Q: What surface does this nanobody cover on its target, 3-hydroxybutyryl-CoA dehydrogenase from Geobacillus?
The target sequence, possibly a single domain: MAETIAVIGAGVMGSGIAQTAAMAGKTVHFYDVSETALQNGLASVEKSLRRFVKAGQLSEQEAEAALGRIRPATGSARRSFCASSLKPGI
The starting nanobody: EVQLVESGGGLVQTGDSLRLSCAASGSIFGAEYMAWFRQAPGKQRELVARVYSDGFTYYADFAKVRFTISRDTAKQTVYLQMSSLRPEDTAVYYCAVILNPPLYWGQGTQVTVSS

Computed backbone of the complex, before any changes:
Amino acid sequence: MAETIAVIGAGVMGSGIAQTAAMAGKTVHFYDVSETALQNGLASVEKSLRRFVKAGQLSEQEAEAALGRIRPATGSARRSFCASSLKPGI
Amino acid sequence: EVQLVESGGGLVQTGDSLRLSCAASGSIFGAEYMAWFRQAPGKQRELVARVYSDGFTYYADFAKVRFTISRDTAKQTVYLQMSSLRPEDTAVYYCAVILNPPLYWGQGTQVTVSS
């Protein structure tokens, strides 16, 4: 059962939550007002998933699929869509 | 079924610019992102850039200054504009699309940068 969650804030905790949820098969709307924060958060997730791949704990296909489930959004471009699809309190 | 076809590769000299194109046959509506990857001989495939459905872009560190990813949604096409090319940019460049079935890859287009 595919589930969609929102992660508000792309700091250390938000990036970790986004990664964990995406690895579990959830679609993650990964939001921050700062594009720089989103870029840094995505880079952190990618580095973490690459380490899992190097360790043999994750295939390259699984890592890219997880990254594809993380949908970054800044400003107003995705606000309406995220509000209509998201579950509170994750 | 989705097929991706890359074009625009070739042999160029250091400092040249090159624009790669990737067109999808078959519907990619709902795709999370389109992306470019590259693989140099004997190396692992690595991300170059992603463009998301709302236009958000993400670049690997080596690409941030010299490369630009863009898309034309109506044509289902993604582009990679490469400038200031260097011999280390020599690789097969692959287009990719992620959707709620699996990741799709193109066959690749060769880019060779000579001194």

A: It covers two helical stretches, within target residues 35–54 and 60–69, and the following strand, a surface mixing glutamates with hydrophobic patches. Numbering is sequential along each chain, rather than by an antibody scheme. All structures and binding effects here are computational predictions, not measurements.

Q: In the binder's CDR2, T57 makes a backbone hydrogen bond to target Q39. What does T57I do?

A: Predicted binding is essentially unchanged, so the starting design remains the current lead. The bond survives, as suits a contact made through the backbone.

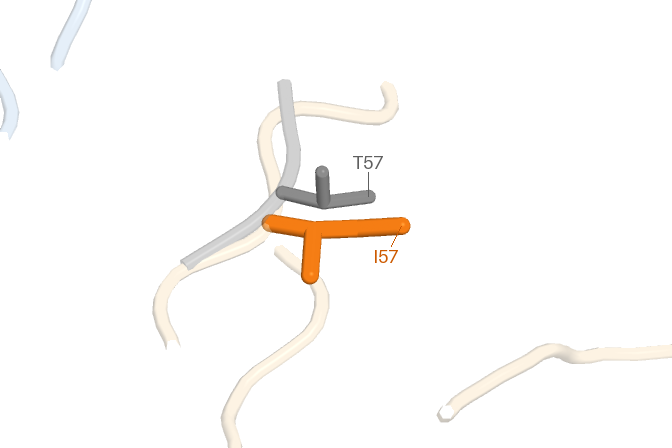
T57I, with no target residue close enough to draw; close-ups show old side chains in gray, new ones in orange and target residues in blue. Here and below, any dashes link polar atoms that lie close in one sampled model; some don't hold up in repeat predictions, and the text doesn't count them.

Q: R50, also in CDR2, forms salt bridges with target E46 and E64 and touches L67. What about R50Y?

A: It is predicted to destabilize the complex severely and is dropped. No reliable pose emerges, probably because neutral tyrosine cannot replace a positive charge between the glutamates.

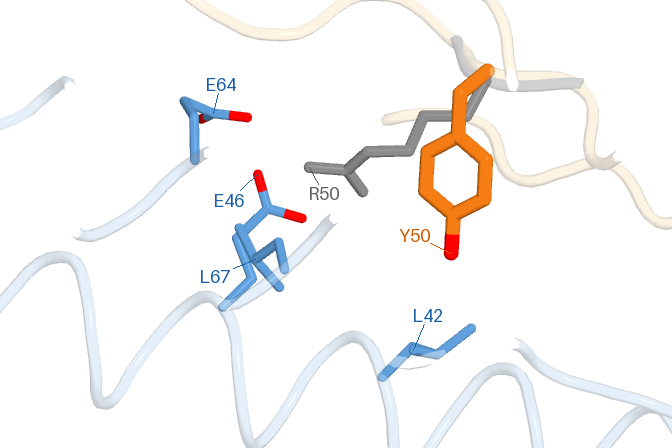
R50Y overlaid on the earlier pose, with target L42, E46, E64 and L67.

Q: E32 in CDR1 rests on target G68 and forms a salt bridge with R71. How does E32R fare?

A: This mutant is predicted to bind more tightly and becomes the current lead. Arginine keeps the G68 contact but puts a like charge near R71, so the contacts do not explain the gain.

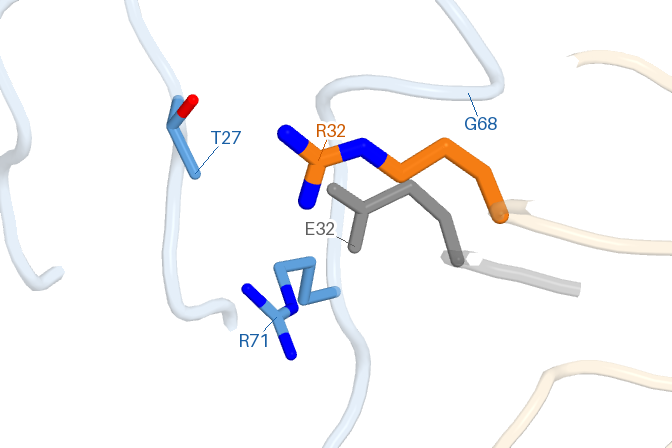
E32R with target T27, G68 and R71.

Q: And R32K, at that same spot over target G68?

A: Predicted stability hardly moves, and R32 stays. Lysine also lies on G68 near R71, suggesting the two long, positive side chains are interchangeable.

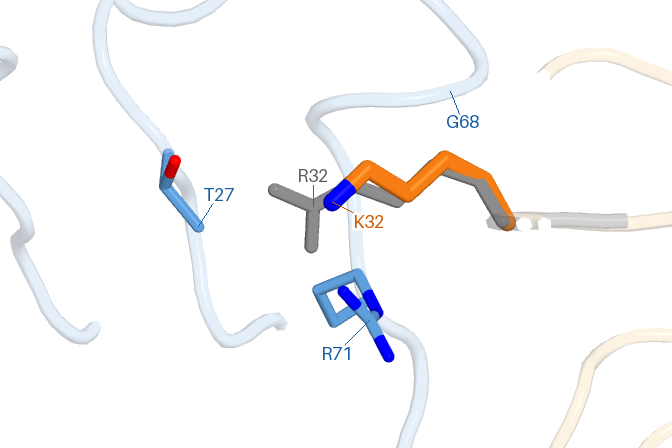
R32K with target T27, G68 and R71.

Q: Y33 in CDR1 hydrogen-bonds to target E64 and contacts L67 and G68, while Y58 in CDR2 covers L42 and A43. What comes of Y33S/Y58L?

A: Far weaker binding is predicted, and the pair is discarded. The pose becomes uncertain. Losing both rings probably strips away packing, though their effects cannot be separated here.

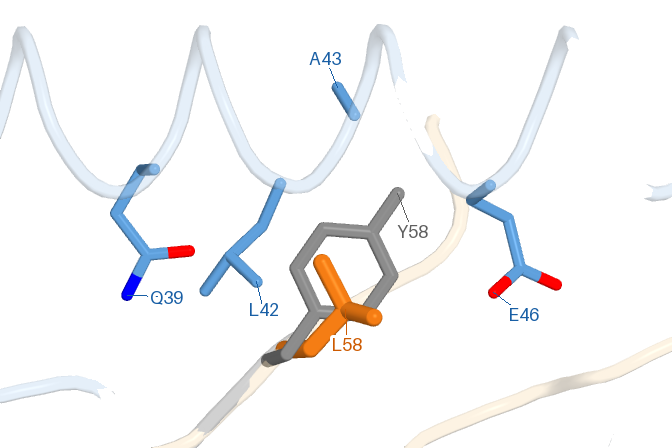
Y58L overlaid on the earlier pose, with target Q39, L42, A43 and E46.

Q: In CDR2, Y52 leans on target P72, D54 grazes it, and F56 spans E35, L38, Q39, L42 and P72. What about Y52H/D54F/F56M?

A: The trio is predicted to destabilize the complex greatly and is set aside. No dependable pose remains. Losing the broadly packed ring at 56 is one possible cause.

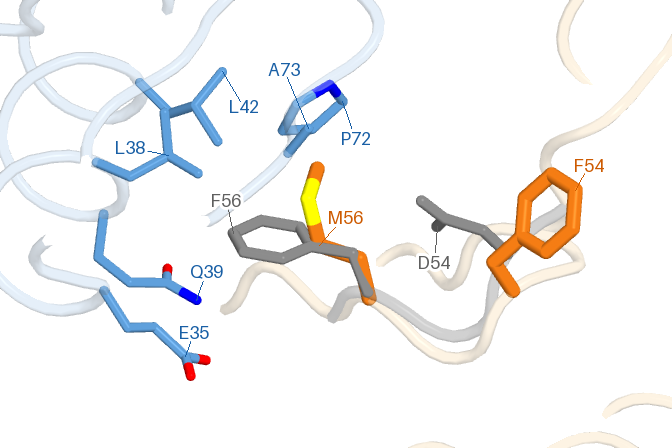
F56M and D54F overlaid on the earlier pose, with target E35, L38, Q39, L42 and P72.

Q: What if those two binder residues beside target P72 change by Y52W/D54N?

A: Tighter binding is predicted, making this the current lead. W52 still lies against P72 and hydrogen-bonds to the target's I70 backbone, while N54 bonds to the P72 backbone. Both new side chains can donate hydrogen bonds, which may suit the strand's exposed edge.

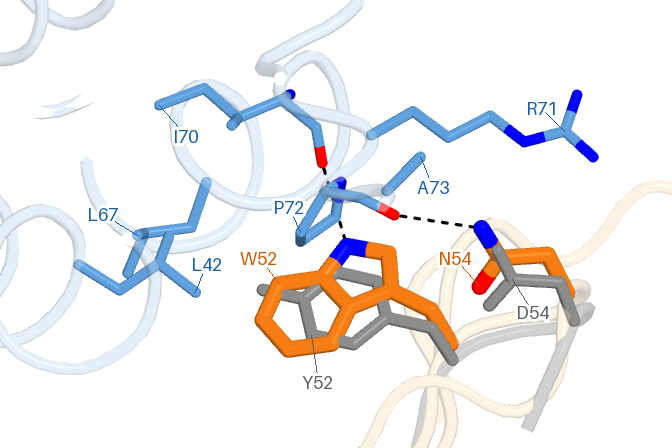
Y52W and D54N with target L42, L67, I70, R71 and P72.

Q: Y33 and R50 both engage target E64, and L103 in CDR3 touches Q61 and E64. What does Y33D/R50G/L103R do?

A: It is predicted to bind far more weakly and is not kept. There is no trustworthy pose. Removing the salt bridges while adding an acid near E64 plausibly contributes.

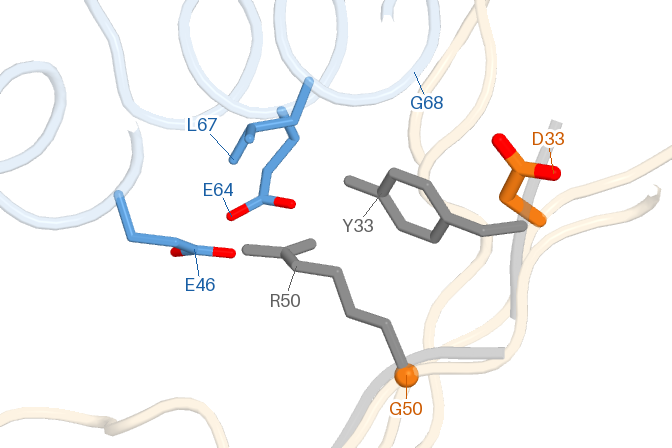
Y33D and R50G overlaid on the earlier pose, with target E46, E64, L67 and G68.

Q: R32 sits on target G68, F56 on the patch around L38, and Y58 on L42, A43 and E46. How about R32M/F56Q/Y58D?

A: Severe destabilization is predicted, so the current lead stands. The binder has no convincing placement, perhaps because polar side chains replace the rings over a partly hydrophobic surface.

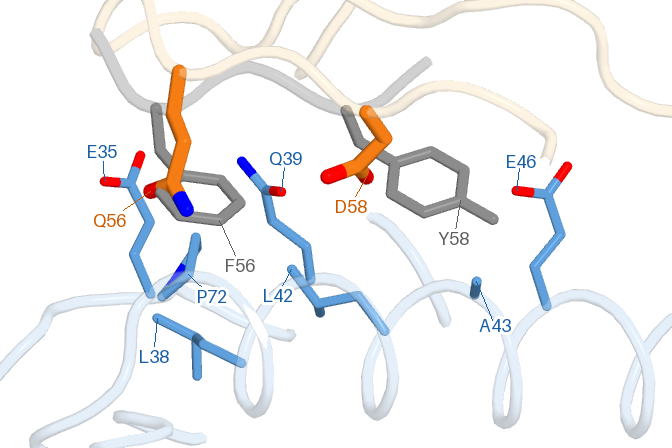
F56Q and Y58D with target E35, L38, Q39, L42, A43, E46 and P72.

Q: With R32 still on target G68 and Y58 on L42, A43 and E46, what follows from R32E/Y58E?

A: This mutant is predicted to bind more weakly and is left behind. E32 regains its salt bridge to target R71, while E58 loses the ring's packing and sits near negative E46. Both may cost something, since glutamate at 32 was already less favored.

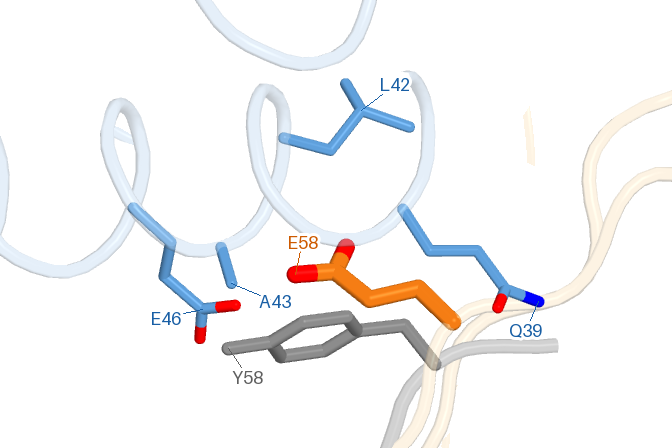
Y58E with target Q39, L42, A43 and E46.

Q: R32 contacts target G68, F56 covers the L38 patch, and T57 bonds to Q39. What about R32K/F56Y/T57I?

A: Together they are predicted to stabilize the complex, and all enter the current lead. Y56 keeps the packing and adds hydrogen bonds to target E35 and Q39, while binder W52 gains contacts with L42 and the L67 backbone. K32 and I57 keep the old contacts and were neutral singly, so the new hydroxyl is the likeliest cause, though it is not tested alone.

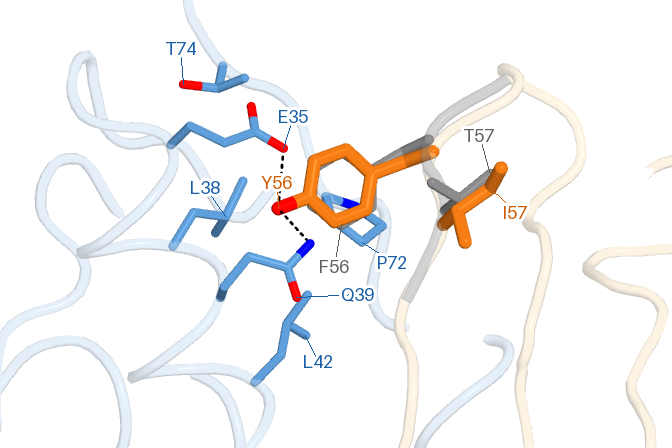
F56Y and T57I with target E35, L38, Q39, L42, P72 and T74.

Q: Y33 bonds to target E64's side chain and backbone and lies against L67 and G68. What does Y33S do alone?

A: Predicted binding is much weaker, so tyrosine stays. Serine makes no consistent target contact. It has a hydroxyl too, but apparently lacks the necessary reach and bulk.

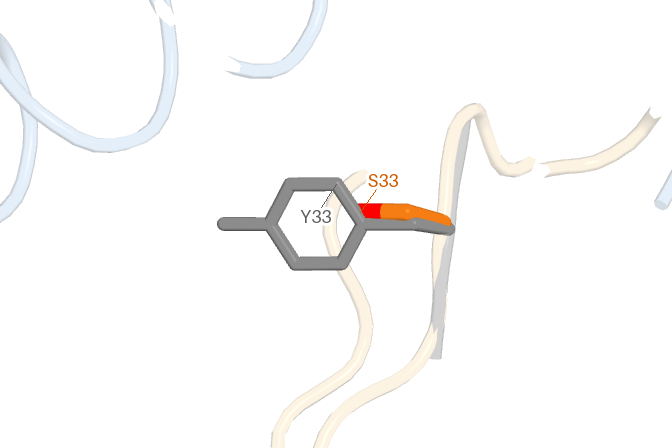
Y33S with the old binder overlaid on the new pose and no target residue close enough to draw.

Q: I98 in CDR3 presses against target E64 and A65. And I98S?

A: The replacement is predicted to stabilize the complex and joins the current lead. Serine only brushes E64. Removing hydrophobic bulk beside a charged group may help, but no new contact explains the gain.

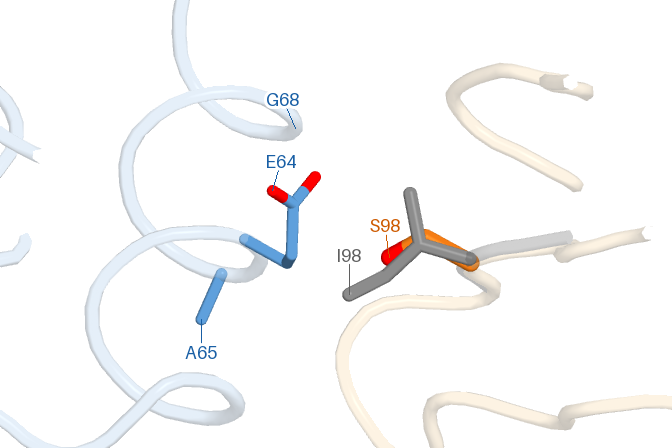
I98S with target E64, A65 and G68.

Q: Y33 holds target E64, L67 and G68, I57 bonds to Q39, and Y58 covers L42, A43 and E46. How does Y33W/I57L/Y58L fare?

A: It is predicted to bind much more weakly and goes no further. W33 still touches E64 and bonds to its backbone, but loses the side-chain bond and the L67 and G68 contacts. L57 keeps its bond, and L58 reaches only L42. Either tyrosine's loss could be responsible.

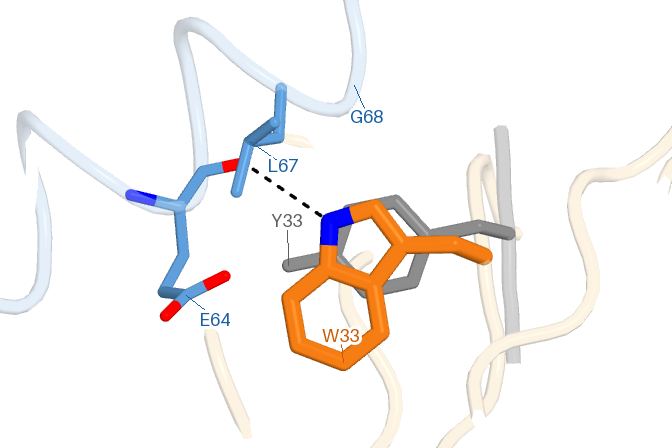
Y33W with target E64, L67 and G68.

Q: K32 rests on target G68, N100 in CDR3 skims A65, G68 and R69, and L103 touches E64. What about K32T/N100E/L103H?

A: The prediction is a less stable complex, so none is retained. T32 and H103 bond to the target backbone at G68 and A65 respectively, and E100 pairs with R71. However, binder Y33 loses its packing on E64 and W52 its bond to L67, which may outweigh those additions.

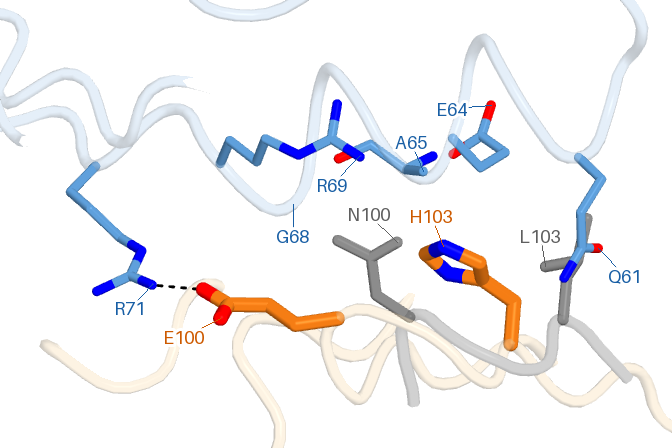
N100E and L103H with target Q61, E64, A65, G68, R69 and R71.

Q: Y58 lies across target L42, A43 and E46, and L103 against E64. What does Y58R/L103N give?

A: Weaker binding is predicted, and the current lead is unchanged. R58 forms a salt bridge with E46, and N103 bonds to the target's Q61 backbone. But binder F37, L47 and R50 lose packing on E64, E46 and L67 respectively, suggesting a poorer overall fit.

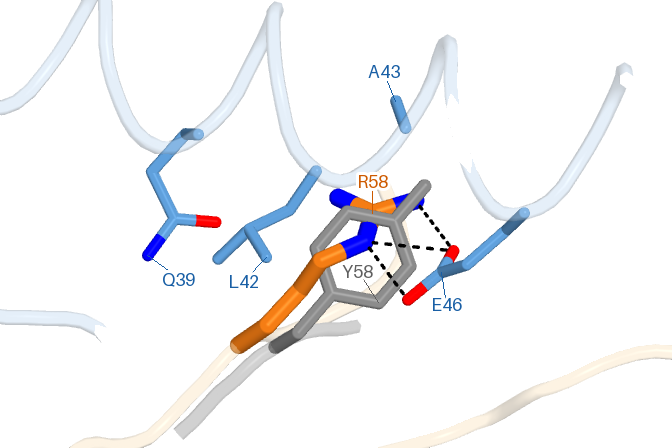
Y58R with target Q39, L42, A43 and E46.

Q: And L103E, replacing the leucine against target E64?

A: Predicted binding stays about level, and leucine remains. E103 contacts target E64 and A65, while binder N100 and W105 gain packing on G68 and E64 respectively. The position seems tolerant, even of an acid.

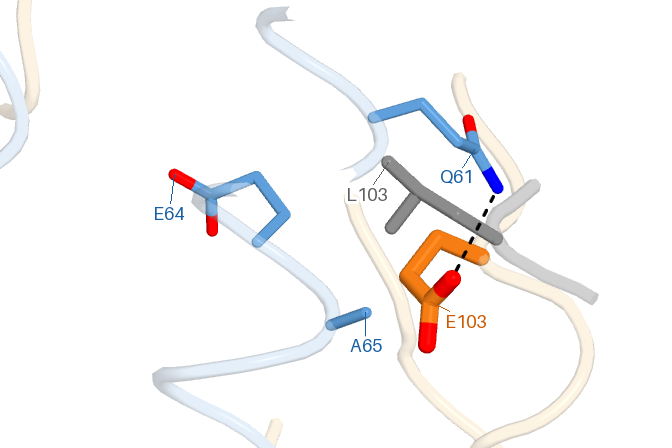
L103E with target Q61, E64 and A65.

Q: Which design is best overall?

A: The one carrying E32K/Y52W/D54N/F56Y/T57I/I98S, which has a confidently modelled interface and is predicted to bind far more tightly than the start.
Its sequence: EVQLVESGGGLVQTGDSLRLSCAASGSIFGAKYMAWFRQAPGKQRELVARVWSNGYIYYADFAKVRFTISRDTAKQTVYLQMSSLRPEDTAVYYCAVSLNPPLYWGQGTQVTVSS

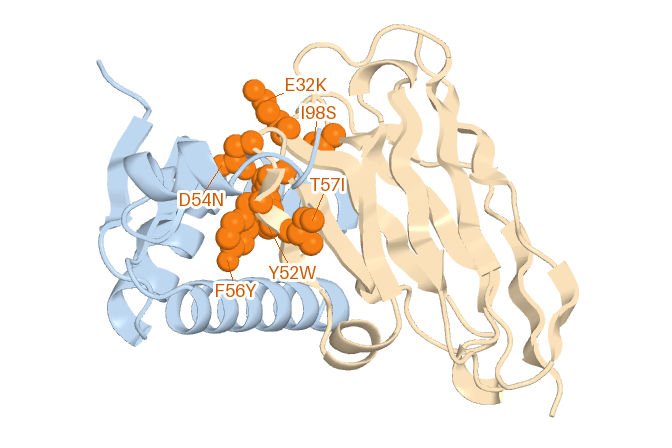
The final complex, with the target pale blue, the binder pale orange and side chains that differ from the start as orange spheres.

Q: So what does this target want from a binder?

A: The predictions favor tyrosine at binder position 33 and arginine at 50, engaging target E64 and, for the arginine, E46. They favor aromatic cover of the L38, L42 and P72 surface by W52, Y56 and Y58, with hydrogen bonds from W52 and N54 to the strand's backbone and from Y56 to E35 and Q39. Lysine or arginine suits binder position 32 and small serine suits 98, while 57 and 103 allow some variation.

They argue against shrinking Y33 or removing R50's charge and, less directly, against giving up the rings at 56 and 58 or putting an acid beside target E46. A new salt bridge is no guarantee of tighter predicted binding, especially when existing packing is lost.